Scientist: The target is a copper chaperone from Bacteroidota, possibly just one domain of it: MTHTNVLVFKTSVASQHAVKELAPVLNRAAGSGNWNFALDDCDRILRIKSTEVPAELAIFILNESGFDCIELED

The starting nanobody, numbered sequentially, is: QVQLQESGGGLVQAGGSLRVSCAASGRTSDIVIVAWFRQAPGKEREFLAAMANNGSKAYGDSVRGRFTISRDYAKNSVDLQLDGLRPEDTAVYYCAALVADEPGSPSPPSFYWGQGTQVTVSS

All structures and binding effects here are computed, not measured.

Round one mutates the nanobody with A58S/L98V/V99P/A100L. What happens?

Colleague: It ranks about level with the start, which remains the reference. In CDR3, Leu98 lies against the target's Arg28, Ala29 and Ile61, whereas the shorter valine only grazes Val25 and Arg28. Pro99 rests on Arg28 but loses Val99's backbone hydrogen bond to it, and Leu100 makes only light contact. In CDR2, Ser58 meets the target's Phe60 as alanine does, while the binder's Phe111 gains contact with Ala29. Gains and losses may cancel.

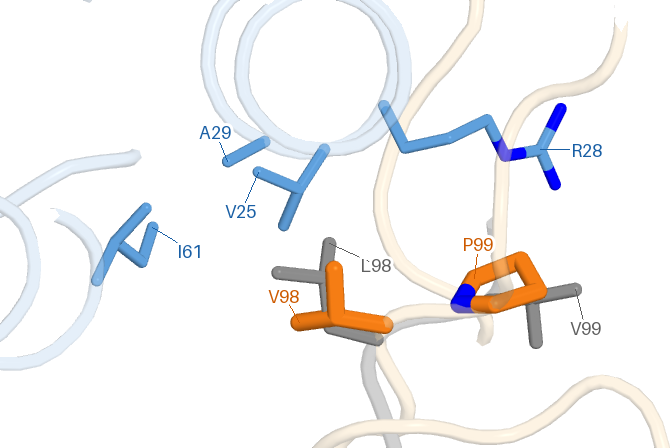
L98V and V99P near target Val25, Arg28, Ala29 and Ile61, with old side chains gray, new ones orange and target residues blue. Each close-up shows one of several predicted models, with close polar atoms joined by dashes; some don't hold up in repeat predictions, and the text doesn't count them.

Scientist: What about L98R/P106G, both in CDR3?

Colleague: The modelled interaction gets weaker, with no reliable pose. Arginine puts a charge where leucine meets a largely nonpolar patch, beside the target's positive Arg28. Pro106 has no consistent target contact, but glycine could loosen the loop, so either mutation may contribute.

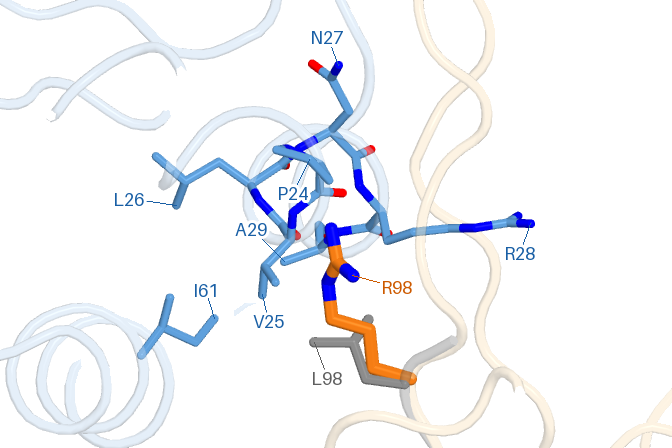
L98R laid onto the earlier pose, near target Pro24, Val25, Arg28, Ala29 and Ile61.

Scientist: And A100L on its own?

Colleague: That is predicted to strengthen binding, and it becomes the reference. Ala100 only brushes the target's Arg28, while leucine reaches Pro24 and Val25. Covering those nonpolar helix residues probably outweighs the contact lost between the binder's Asp101 and the target's Asn27. It also suggests that round one's other mutations together offset this benefit.

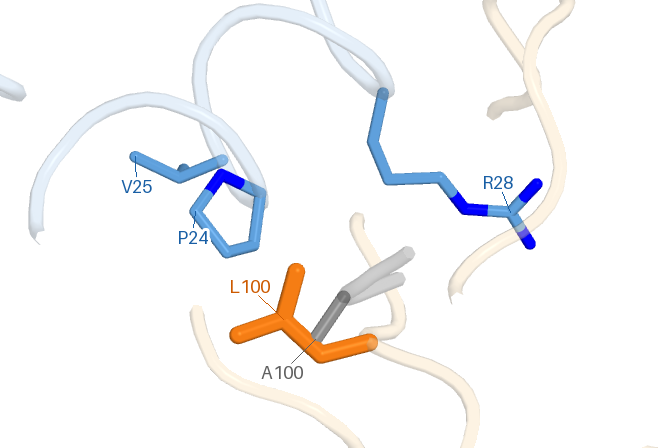
A100L beside target Pro24, Val25 and Arg28.

Scientist: How does A52F/S56G/S107K/P108N fare?

Colleague: It ranks far lower and cannot be placed with confidence. In CDR2, Ala52 and Ser56 both sit against the target's Phe60 and Glu64, with the serine hydrogen-bonding to the glutamate. Phenylalanine may crowd that spot, and glycine removes the hydroxyl. The CDR3 positions have only light contacts, though changing them could reshape the loop.

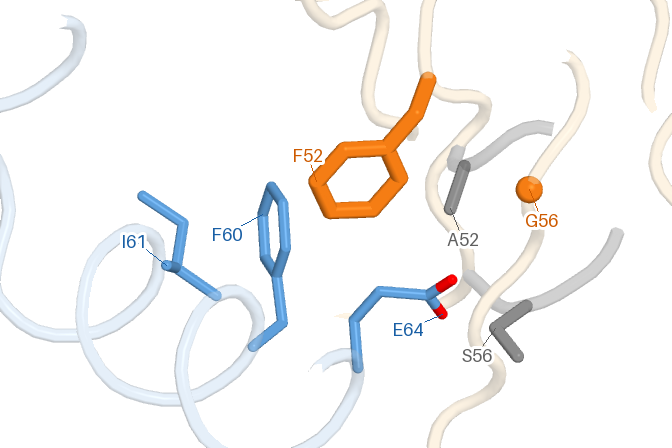
A52F and S56G facing target Phe60, Ile61 and Glu64.

Scientist: What comes of L98K/P108K?

Colleague: Predicted binding weakens sharply, and no dependable pose emerges. The binder's Leu98 rests on the target's Arg28 and Ala29, and its Pro108 skims Arg28. Lysine at 98 would probably bury a charge, though its effect cannot be separated from that of replacing the proline.

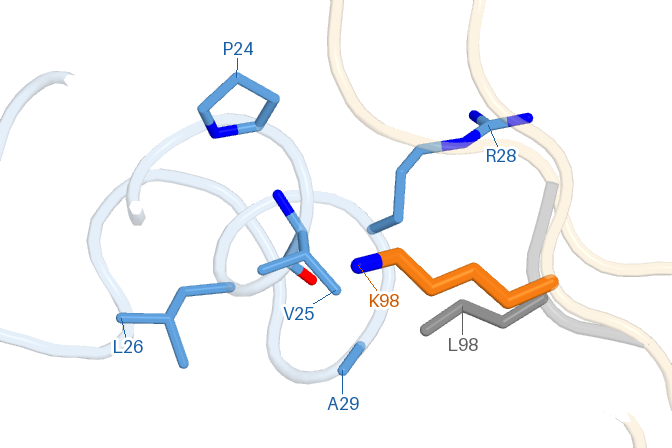
L98K laid onto the earlier pose, near target Pro24, Val25, Leu26, Arg28 and Ala29.

Scientist: Next is L98I/S107P.

Colleague: The modelled interaction gets much stronger, making this the reference. Ile98 keeps leucine's contact with the target's Ala29, though not with Arg28, and Pro107 gives up serine's faint contacts with Asn27 and Ser32. The additions lie elsewhere: the binder's Pro109 backbone hydrogen-bonds to Arg28, and Ser110 bonds to that residue's backbone. Branched isoleucine and rigid proline may settle CDR3 into a favorable shape, but neither can be credited alone.

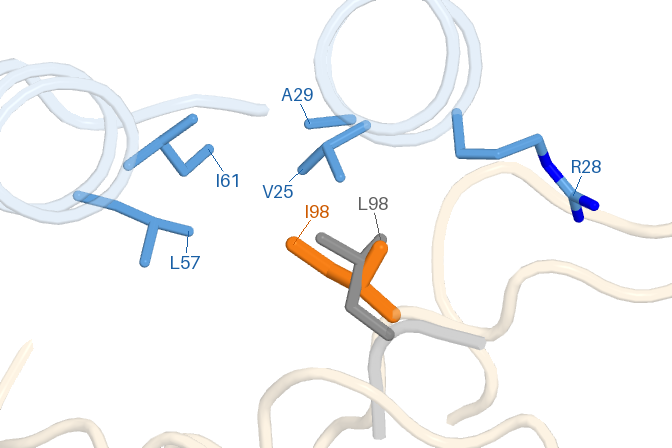
L98I among target Val25, Arg28, Ala29, Leu57 and Ile61.

Scientist: Suppose that isoleucine becomes threonine, I98T?

Colleague: The design ranks much lower, with its pose uncertain. Threonine branches like isoleucine but is smaller and carries a hydroxyl. The site against the target's Ala29 apparently needs nonpolar bulk, and branching alone falls short.

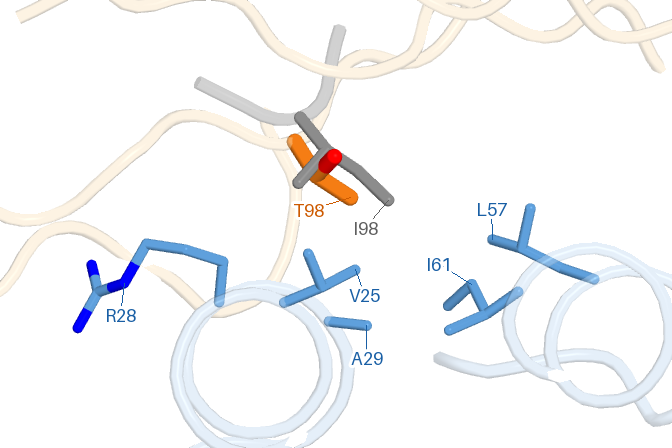
I98T near target Val25, Arg28, Ala29, Leu57 and Ile61.

Scientist: And I98K?

Colleague: That is predicted to weaken binding greatly, again without a trustworthy pose. Here lysine is the only change. Its charged tip probably suits neither the nonpolar surface around the target's Ala29 nor the neighboring Arg28.

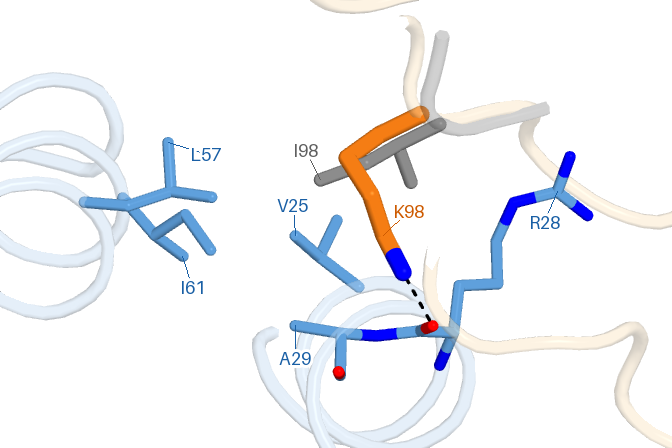
I98K with target Val25, Arg28, Ala29, Leu57 and Ile61.

Scientist: What does A58F/I98M do?

Colleague: The modelled interaction gets far weaker, and the placement is unreliable. Methionine is nonpolar, but longer and more flexible than the isoleucine on the target's Ala29. The binder's Ala58 already touches the target's Phe60, so a ring may not fit there. Either could be responsible.

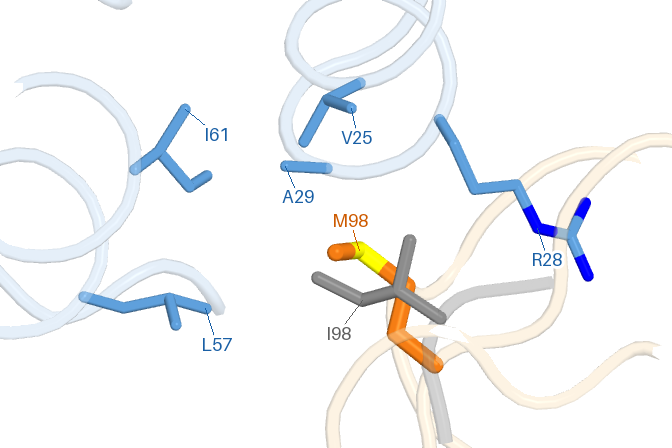
I98M beside target Val25, Arg28, Ala29, Leu57 and Ile61.

Scientist: How about A50I/V99Y?

Colleague: The ranking is essentially unchanged, so the reference stays. In CDR2, Ile50 keeps alanine's contact with the target's Phe60 and adds Leu57, which the binder's Ile33 and Ile98 now reach too. However, Tyr99 loses valine's backbone bond to Arg28, and the binder's Phe47, Ala52 and Ser56 each give up some packing. It looks like an even trade.

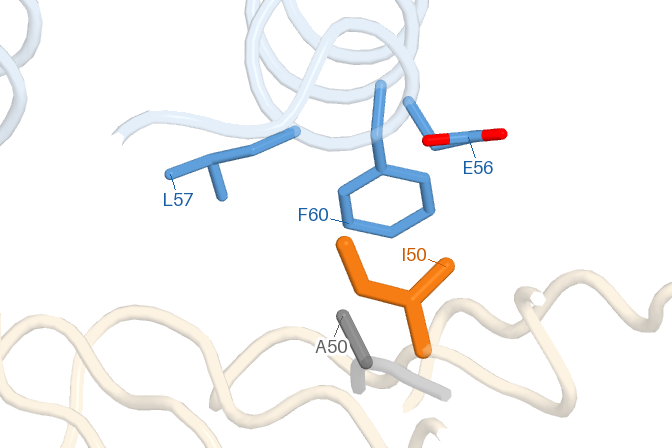
A50I facing target Glu56, Leu57 and Phe60.

Scientist: What happens with A52L/P109F?

Colleague: Predicted binding is much weaker, with no convincing pose. Leucine adds bulk where the binder's Ala52 fits against the target's Phe60 and Glu64. Pro109 bonds to the target's Arg28 through its backbone, and phenylalanine could disturb the turn that positions it.

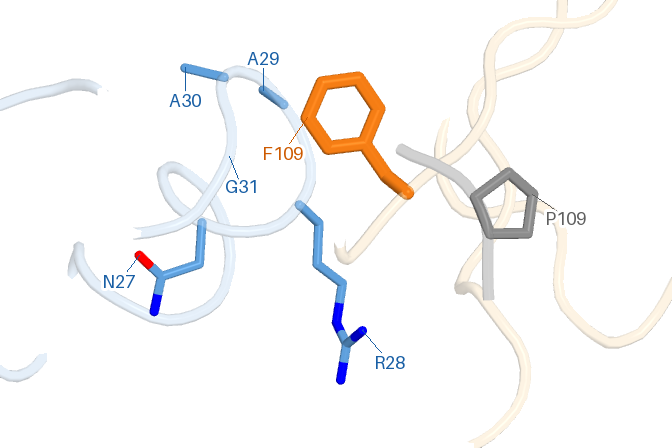
P109F near the target stretch from Asn27 to Gly31.

Scientist: And A58D/I98L/S110T/Y112V?

Colleague: This ranks far lower, although it retains a pose. Asp58 still touches the target's Phe60, setting a charge against a nonpolar ring. Thr110 rests on Glu52 instead of making serine's hydrogen bond to the Arg28 backbone, and Leu100 also leaves Arg28. Leu98 contacts Arg28 and Ala29, while Val112 grazes Arg28 as tyrosine does. The charge and the lost bond are plausible causes.

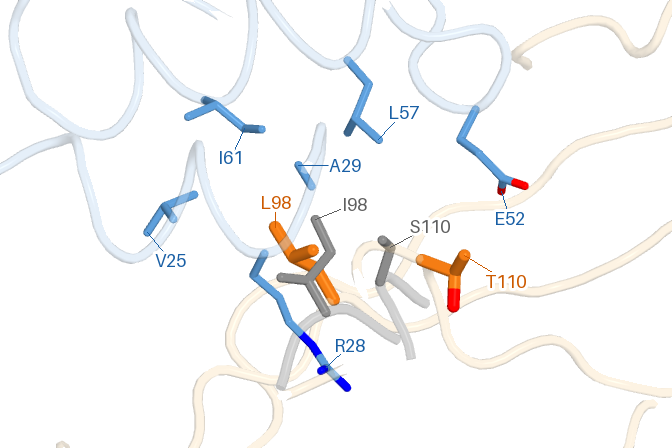
I98L and S110T with target Val25, Arg28, Ala29, Glu52, Leu57 and Ile61.

Scientist: What about A50T/I98V/V99P/L100I?

Colleague: The modelled interaction weakens greatly, leaving the pose in doubt. Threonine brings a hydroxyl to the target's Phe60, valine offers less bulk at Ala29, and isoleucine alters the fit on Pro24 and Val25. Proline may disrupt the backbone bond to Arg28. Val98 and Pro99 also appear in round one's level result, so the surrounding sequence seems to matter.

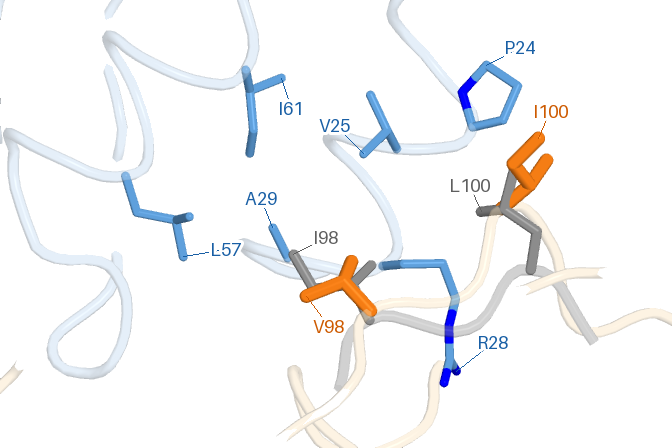
I98V and L100I near target Pro24, Val25, Arg28, Ala29, Leu57 and Ile61.

Scientist: How does A52H/I98L/L100F/F111M turn out?

Colleague: It ranks much lower and has no credible pose. Histidine enlarges the small residue facing the target's Phe60. The CDR3 mutations stay nonpolar but change the shapes presented to Ala29, to Pro24 and Val25, and, at position 111, to Glu52 and Leu57. No single cause stands out.

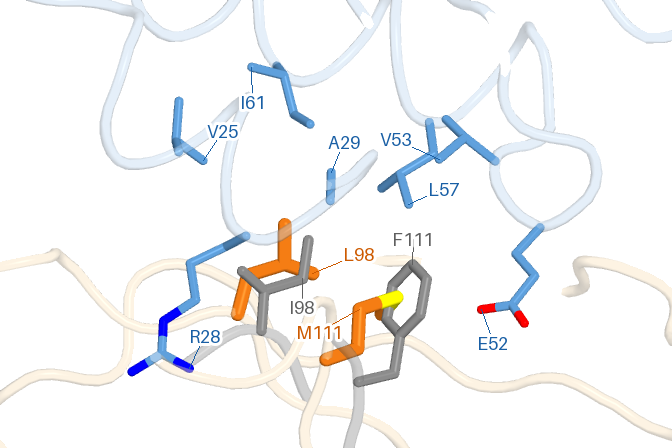
I98L and F111M among target Val25, Arg28, Ala29, Glu52, Val53, Leu57 and Ile61.

Scientist: And F111L alone?

Colleague: Predicted binding stays about the same, and the mutation is not kept. Phe111 lies against the target's Glu52 and Leu57, whereas leucine only brushes Arg28, Ala29 and Glu52. The binder's Ile98 gains Val25, but Pro109 and Ser110 lose their round-six bonds to Arg28. The contacts don't explain why this costs so little.

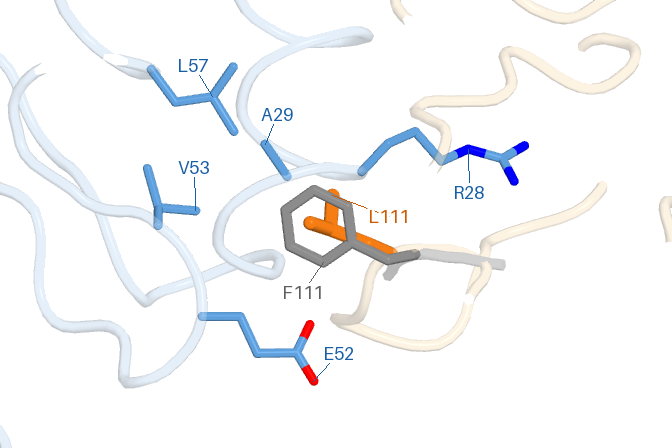
F111L near target Arg28, Ala29, Glu52, Val53 and Leu57.

Scientist: What does N54S/V99S/P106L/P108R give?

Colleague: It ranks higher and becomes the reference. Ser54 in CDR2 preserves asparagine's hydrogen bond to the target's Glu64, and Ser99 preserves the backbone bond to Arg28. Unlike proline, Leu106 has a backbone NH, and it forms a backbone-to-backbone bond with the target's Ser32. Arg108 trades proline's packing on Arg28 for light contacts around Gly31 and Asn34. The binder's Ile98 gains Val25 and Arg28, and Glu102 bonds to Arg28, replacing some links from positions 100, 109 and 110. A rearranged CDR3 may explain the gain, but no mutation is isolated.

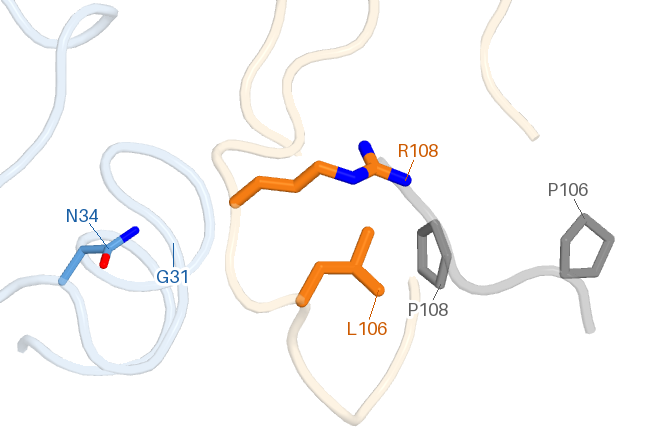
P108R and P106L near target Gly31 and Asn34, with the old binder laid onto the new pose.

Scientist: Which design is best overall?

Colleague: That one, carrying N54S/L98I/V99S/A100L/P106L/S107P/P108R. It ranks far higher than the start, and its interface is confidently predicted: QVQLQESGGGLVQAGGSLRVSCAASGRTSDIVIVAWFRQAPGKEREFLAAMANSGSKAYGDSVRGRFTISRDYAKNSVDLQLDGLRPEDTAVYYCAAISLDEPGSLPRPSFYWGQGTQVTVSS

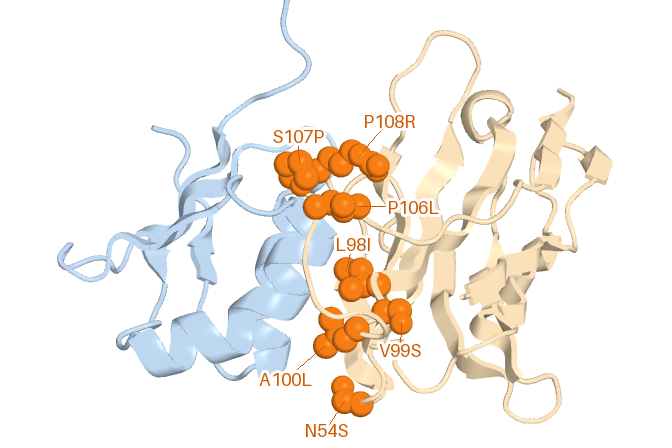
The final complex, with the target pale blue, the binder pale orange and side chains differing from the start as orange spheres.

Scientist: So what does this target want from a binder?

Colleague: The predictions favor nonpolar side chains on the target helix bearing Pro24, Val25 and Ala29, with isoleucine at binder position 98 and leucine at 100. They also favor a CDR3 whose backbone hydrogen-bonds to the target's Arg28, Ser32 and Asn34.

On the other helix, the target's Phe60 is covered by the binder's Ile33 and alanines at 50, 52 and 58, while small hydrogen-bonding side chains at 54 and 56 meet Glu64. The binder's Phe37, Phe47 and Phe111 cover the region around Pro54 and Leu57. Positions 50 and 111 appear to allow other nonpolar residues.

Avoid polar or positively charged side chains at 98. Bulk at 52, and a ring or charge at 58, also look unfavorable, though those appear only alongside other mutations.